# Shaping a nanobody against a carboxymuconolactone decarboxylase-like protein

A single helical asparagine is the most distinctive residue of this site: five side chains of the starting nanobody form hydrogen bonds with it. It belongs to our target, a carboxymuconolactone decarboxylase-like domain-containing protein from Pseudomonadota. All structures and binding effects here are computed estimates, and none has been measured.

Target sequence: MIDSLAGIAPDFARYLIEFPFGDIYSRPGLDLRSREIAVVAALTAMGNAAPQLKVHLQAALNVGVTREEIVEVIMQMAVYAGFPAALNGLTAAREVFAAQEEGMS

Starting nanobody: QVQLQESGGGLVQAGGSLRLSCAASGSTDGVLYDTWYRQAPGKQREWVATMDFDGRTGYASSVEGRFTLSRDNAKNTVYLQMNSLKPEDTAVYYCNLLRTGGSYWGQGTQVTVSS

This is the structural model for those sequences.
């Protein structure tokens, strides 16, 4: 739990896991791979949540989405959210890919 | 902070078995995914298997039916049971623990399968 939330919203870290992941993500109508692709697209297009985008870029990799597929999804967001949002998404992806290589080397 | 210790790698004959462990020390809040990757010399890294926050598992097609992922929450440890090993499984195996605050990587454990 983030210490800064303990004084304001002490249960928020639990809610952050239980509703999105326990309730929504566990529904059978869409697989985790597709859900993480959708999240990467949404966070790229919103453009204002880079730390959460980086978490979900790694999440996508962890459920078998490839680096190539991630790049394609982010590039596609230039059509709907403009080039600045897509370029920021690509920067976040490069940082995640670099951290993955560093952790593995 | 969280520290990961991977273990269980080694040299094994084709058809044999190994069990890899990834033990986390320290507090890990906000569990999302526990994942194994592997990287063979001269190859790109390959996703192997993932367990989600509900304990559901997914596997790469190249290992499905032969590898089994499990988790012991009391020991804060993730296991990869590798059966019916083939020379193509030779690689350094890495675990990644993804949490709401970021991810943690192990340093890798070598698995070598001889024919």
């Amino acid at each position: 739990m983030i210490d800064s939330l303990a004084g304001i919203a002490p249960d928020f870290a639990r809610y952050l896991i239980e509703f999105p992941f326990g309730d929504i993500y566990s529904r059978p109508g869409l697989d985790l791979r597709s859900r993480e692709i959708a999240v990467v697209a949404a966070l790229t297009a919103m453009g204002n949540a880079a730390p959460q985008l980086k978490v979900h870029l790694q999440a996508a990799l962890n459920v078998g989405v490839t680096r190539e597929e991630i790049v394609e999804v982010i590039m596609q967001m230039a059509v709907y959210a403009g080039f600045p949002a897509a370029l920021n998404g690509l920067t976040a992806a490069r940082e995640v890919f670099a951290a993955q290589e560093e952790g593995m080397s | 902070q969280v520290q990961l210790q991977e273990s269980g790698g080694g040299l094994v004959q084709a058809g044999g078995s190994l069990r890899l462990s990834c033990a986390a020390s320290g507090s890990t809040d906000g569990v999302l995914y526990d994942t194994w990757y592997r990287q063979a010399p001269g190859k790109q890294r390959e996703w192997v298997a993932t367990m989600d926050f509900d304990g559901r598992t997914g596997y790469a097609s190249s290992v499905e039916g032969r590898f089994t992922l499990s988790r012991d929450n009391a020991k804060n440890t993730v296991y990869l049971q590798m059966n019916s090993l083939k020379p193509e499984d030779t690689a350094v195996y890495y675990c990644n623990l993804l949490r709401t605050g970021g991810s943690y990587w192990g340093q890798g454990t070598q698995v070598t399968v001889s024919s």

Numbering is sequential along each chain rather than by an antibody scheme. The asparagine is target Asn62. Binder Thr35, Tyr37 and Asn96 bond to its side chain, and Tyr37, Trp47 and Thr50 to its backbone. Nearby, the binder's CDR1 and CDR2 loops cover target Phe21. Each mutant is made from the best design so far and compared with it.

## 1. Y33W+F53W

Our model suggests that Y33W+F53W greatly hinders recognition of the target. Binder Tyr33, in CDR1, hydrogen-bonds to target Glu36 and lies against Ala59, Asn62 and Val63, while binder Phe53, in CDR2, rests on target Phe21 and Tyr25. The mutant cannot be placed reliably on the target. Tryptophan is bulkier than both residues and lacks tyrosine's hydroxyl, so either mutation could be responsible.

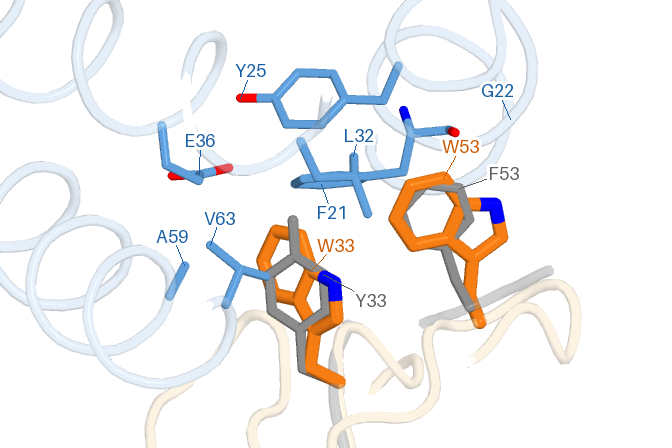
Y33W+F53W near target Phe21, Tyr25 and Glu36, with old side chains in gray, new ones in orange and target residues in blue. Only one of the repeated predictions is pictured each time, with dashes for its possible hydrogen bonds; the discussion ignores those that don't recur across predictions.

## 2. L32P+Y33T

Applied to the best design so far, L32P+Y33T is predicted to strongly disfavor binding. These CDR1 neighbors normally reach target Phe21 and Glu36, respectively, but the mutant yields no dependable binding geometry. Proline may distort the loop, and threonine is probably too short to replace tyrosine.

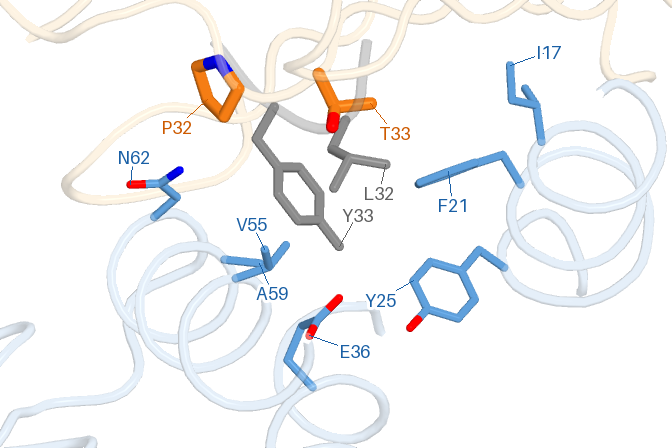
L32P+Y33T near target Phe21, Glu36 and Asn62.

## 3. L32I

Versus the best design so far, the L32I mutant is probably an equally good binder. Isoleucine meets target Phe21 just as leucine does, suggesting that either nonpolar isomer suits this ring. Binder Arg56 loses its hydrogen bond to the backbone of target Ser26 at no apparent cost.

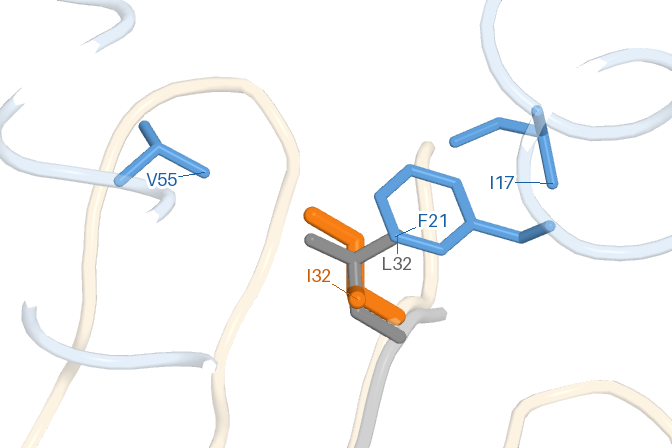
L32I beside target Ile17, Phe21 and Val55.

## 4. R56H+T100D

As a variant of the best design so far, R56H+T100D is expected to be a much weaker binder. Binder Arg56, in CDR2, reaches target Ser26, and binder Thr100, in CDR3, touches target Ile17. The mutant's position on the target is uncertain. Histidine shortens the reach and aspartate brings charge toward a nonpolar residue, but their effects cannot be separated.

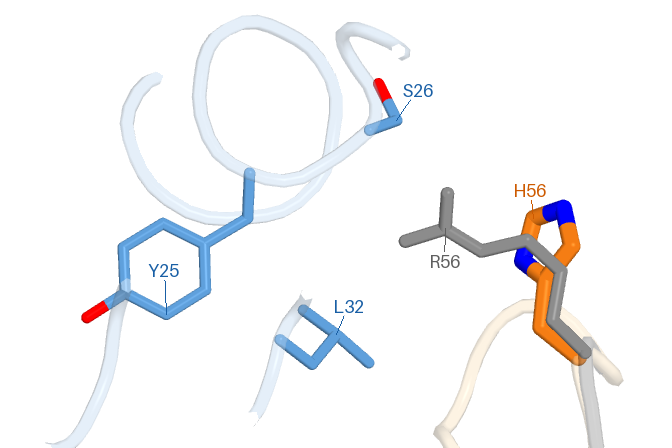
R56H near target Tyr25, Ser26 and Leu32, with the mutant laid onto the earlier design's pose.

## 5. F53L

The predicted effect of F53L on binding is neutral. Leucine keeps the contact with target Phe21 but gives up Tyr25, and binder Arg56 again loses its bond to target Ser26. An aromatic ring appears unnecessary at this CDR2 position.

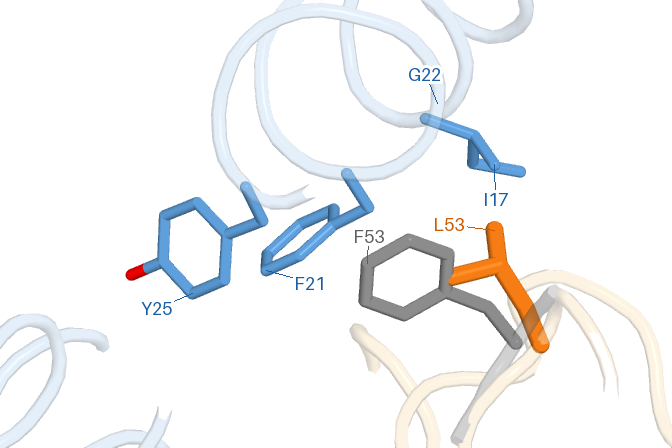
F53L beside target Phe21 and Tyr25.

## 6. Y33L+R56P

Our model suggests that Y33L+R56P severely impairs recognition. No trustworthy complex emerges. Leucine cannot make binder Tyr33's hydrogen bond to target Glu36, and proline cannot make binder Arg56's bond to target Ser26. Proline may also reshape CDR2, so the cause remains ambiguous.

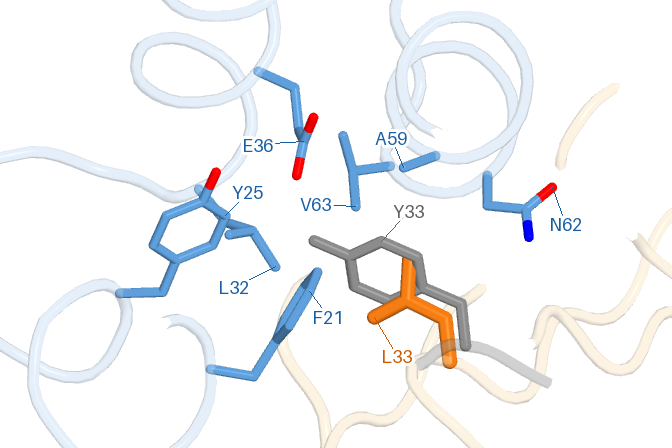
Y33L near target Glu36, Ala59, Asn62 and Val63.

## 7. D52H+F53L

Applied to the best design so far, D52H+F53L is predicted to favor binding. In CDR2, Asp52 touches only target Leu32. Histidine keeps that contact, lies against target Tyr25 and hydrogen-bonds to the backbone of target Phe21, whose side chain still meets binder Leu53. Binder Asp54 replaces Arg56 as the partner of target Ser26.

Because F53L alone is neutral, the gain points to His52, at least alongside Leu53. Its ring can both pack and donate a hydrogen bond, which plausibly suits this patch better than a carboxylate. Both mutations are carried forward.

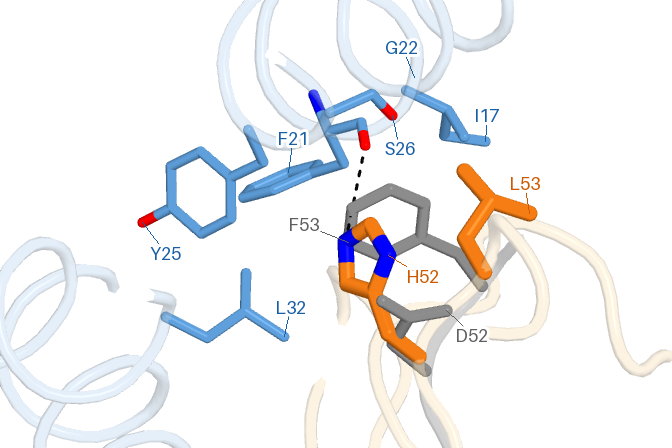
D52H+F53L near target Phe21, Tyr25, Ser26 and Leu32.

## 8. T50E

Versus the best design so far, the T50E mutant is probably the weaker binder. Glutamate at this CDR2 position still touches target Asn62 and Val63, but loses threonine's hydrogen bond to the Asn62 backbone. Binder Tyr37 also loses a bond to target Gln58. New links from binder Thr35 to the Asn62 backbone and from binder Arg99 to target Asp3 do not compensate. A short hydroxyl donor seems to fit here better than a longer, charged acceptor.

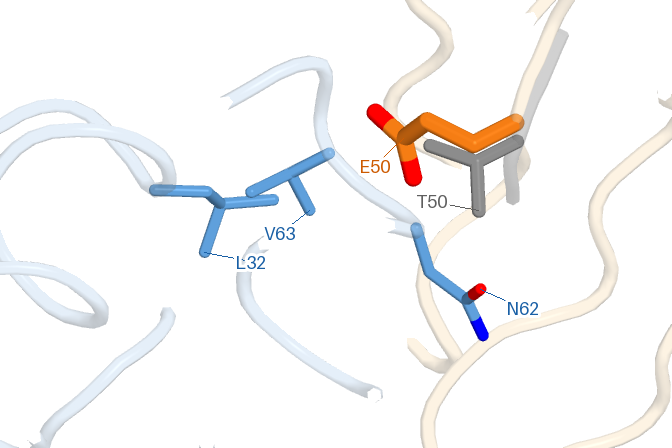
T50E beside target Leu32, Asn62 and Val63.

## 9. N96Q

As a variant of the best design so far, N96Q is expected to be a stronger binder. Both amides at this CDR3 position hydrogen-bond to target Asn62, so that bond does not explain the gain. The framework contacts shift: binder Tyr37 meets target Gln100, the backbone of binder Arg45 bonds to target Glu101, and binder Trp105 replaces Gln39 against target Met104. Whether these shifts matter is unclear. N96Q is carried forward.

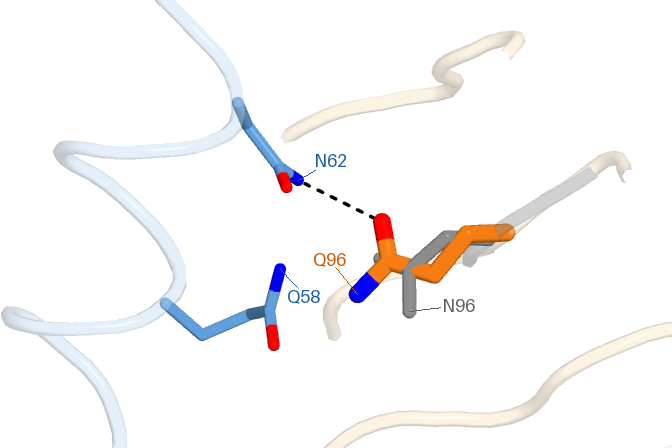
N96Q beside target Gln58 and Asn62.

## 10. Y33T+L53Y

The predicted effect of Y33T+L53Y on binding is strongly negative. Binder Thr33 hydrogen-bonds to target Asn62 but loses tyrosine's bond to Glu36 and its broad packing. Binder Tyr53 extends beyond target Phe21 to Ile17 and Gly22, adding bonds to the target backbone, while binder Tyr37 loses its bond to the Asn62 backbone. Every mutant lacking Tyr33 so far fares badly, which implicates its loss, although each carries a second mutation.

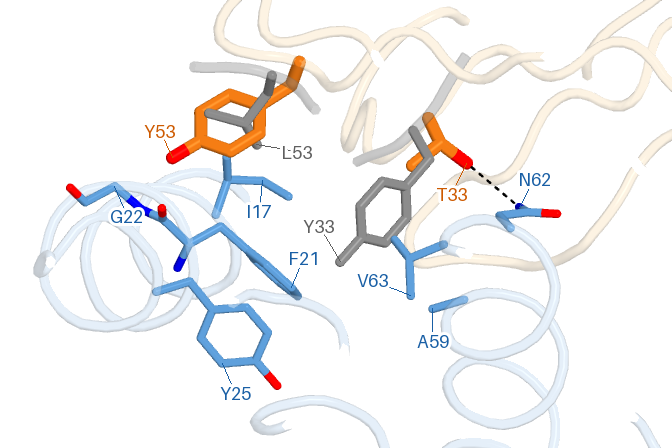
Y33T+L53Y near target Ile17, Phe21, Gly22 and Asn62.

## 11. G30Q+D54F

Our model suggests that G30Q+D54F hinders recognition. In CDR1, Gly30 only grazes target Ile17, whereas glutamine lies against Ile2 and Ile17. In CDR2, phenylalanine trades Asp54's hydrogen bond to target Ser26 for packing on Ile17, Phe21 and Gly22. Binder Tyr37 meanwhile loses its bonds to target Gln58 and Asn62. The added packing may pull the nanobody away from its central polar contacts.

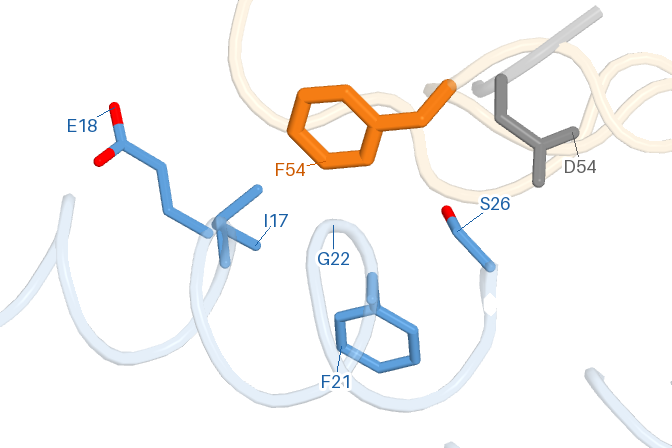
D54F near target Ile17, Phe21, Gly22 and Ser26.

## 12. R99T

Applied to the best design so far, R99T is computed to be binding-neutral. This CDR3 arginine forms a salt bridge with target Asp3, whereas threonine merely brushes target Val55. Binder Thr100 gains contact with target Ile17. The salt bridge seems dispensable, perhaps because water competes for both charges.

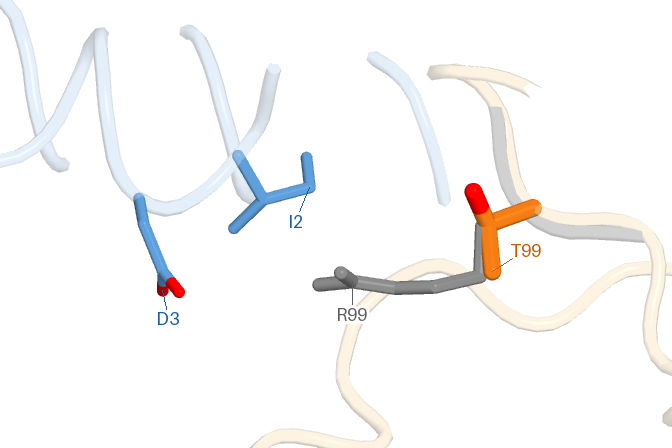
R99T near target Ile2 and Asp3.

## 13. L32I+R99T

Versus the best design so far, the L32I+R99T mutant is probably the stronger binder. Binder Ile32 preserves leucine's contact with target Phe21, and binder Thr99 again exchanges the Asp3 salt bridge for a faint touch on target Val55. Each mutation is neutral alone, though L32I is tested alone only in the starting design. The contacts do not explain the combined gain. Both are carried forward.

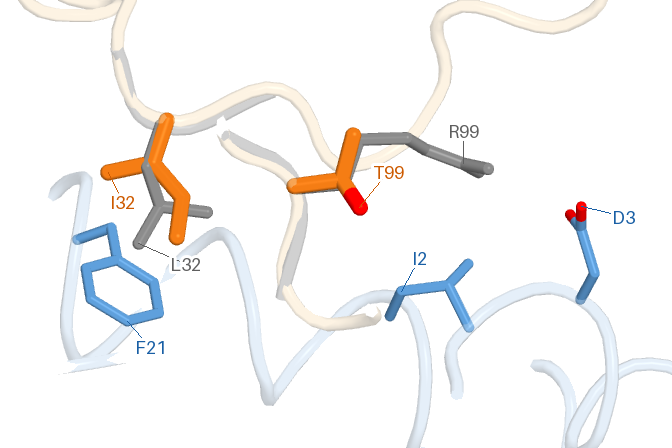
L32I+R99T near target Ile2, Asp3 and Phe21.

## 14. R56D+T99S

As a variant of the best design so far, R56D+T99S is expected to be a weaker binder. Binder Arg56 now hydrogen-bonds to the backbone of target Tyr25 and rests on target Leu32. Neither Asp56 nor Ser99 keeps a lasting target contact, and binder Tyr33 packs less against target Glu36. Since Thr99 has little contact to lose, the arginine is the likelier loss, though this is not isolated.

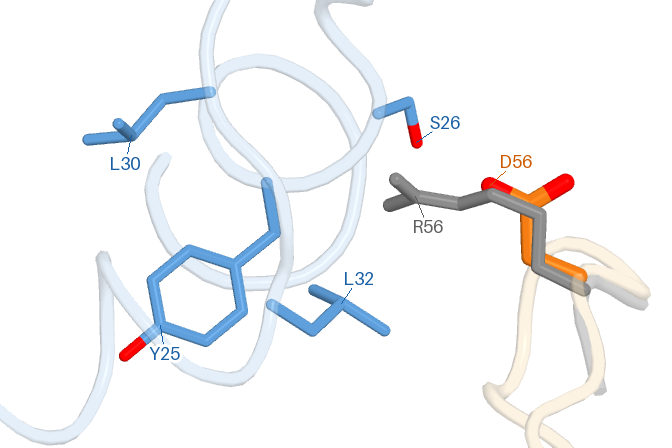
R56D near target Tyr25, Ser26 and Leu32.

## 15. Q96N

The predicted effect of Q96N on binding is neutral. The restored asparagine still hydrogen-bonds to target Asn62. Binder Tyr37 regains packing on Asn62, and binder Thr100 loses target Ile2. Glutamine's earlier advantage may therefore depend on the surrounding sequence. The best design so far keeps Gln96.

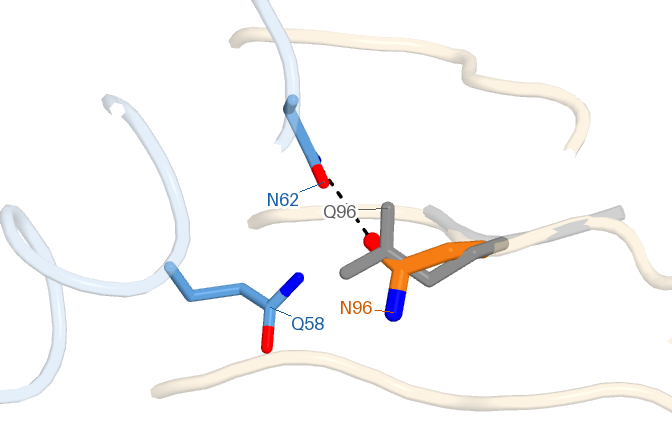
Q96N beside target Gln58 and Asn62.

## 16. S27D+T35R

Our model suggests that S27D+T35R greatly hinders recognition. In CDR1, Ser27 has no stable target contact, whereas Thr35 both touches and hydrogen-bonds to target Asn62. The mutant has no reliable bound arrangement. A long, charged arginine plausibly overcrowds the Asn62 site, though S27D could contribute.

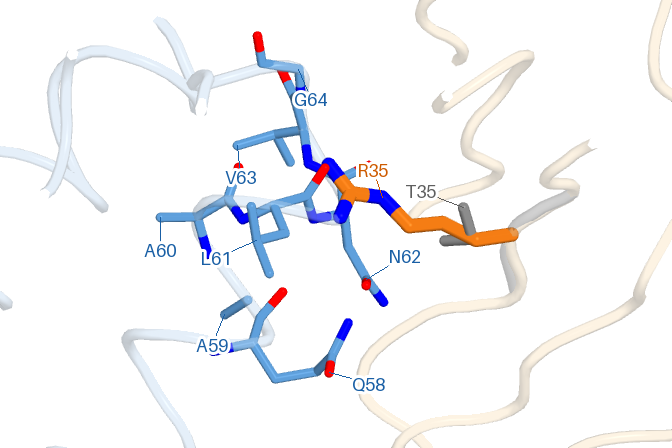
T35R near target Gln58, Asn62 and Val63, with the mutant laid onto the earlier design's pose.

## What this target wants

The best design overall is mutant 13, carrying L32I+D52H+F53L+N96Q+R99T. It is predicted to bind far better than the start, with a confidently modelled interface.

Final nanobody: QVQLQESGGGLVQAGGSLRLSCAASGSTDGVIYDTWYRQAPGKQREWVATMHLDGRTGYASSVEGRFTLSRDNAKNTVYLQMNSLKPEDTAVYYCQLLTTGGSYWGQGTQVTVSS

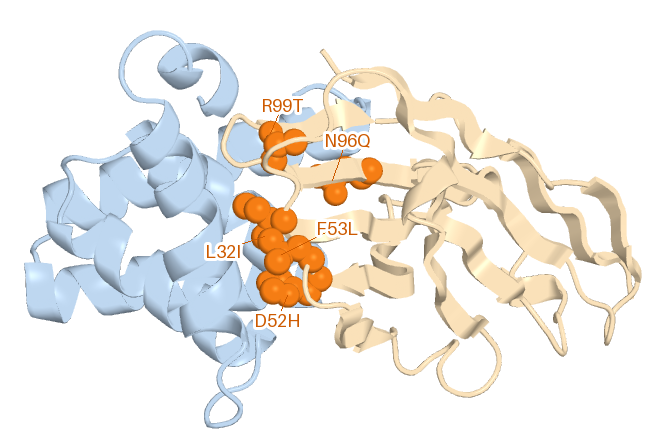
The final complex, with the target in pale blue, the binder in pale orange and side chains that differ from the start as orange spheres.

The predictions favor a close-fitting, uncharged network around target Asn62: small hydroxyl residues at binder positions 35 and 50, an amide at 96, and framework Tyr37 and Trp47. Binder Tyr33 supplies both a broad ring and a hydroxyl for target Glu36. Further framework contacts, including binder Trp105, hold the target's C-terminal end.

Around target Phe21, they favor branched nonpolar residues at binder positions 32 and 53, with His52 combining packing and a backbone hydrogen bond. Binder Asp54 and Arg56 provide polar links to target Ser26 and Tyr25, while position 99 needs no charge.

They disfavor glutamate at binder position 50 and, on the evidence of double mutants, replacing Tyr33 or Arg56, putting arginine at 35, or placing proline in the contacting loops. Extra peripheral packing is best avoided when it costs hydrogen bonds to target Asn62.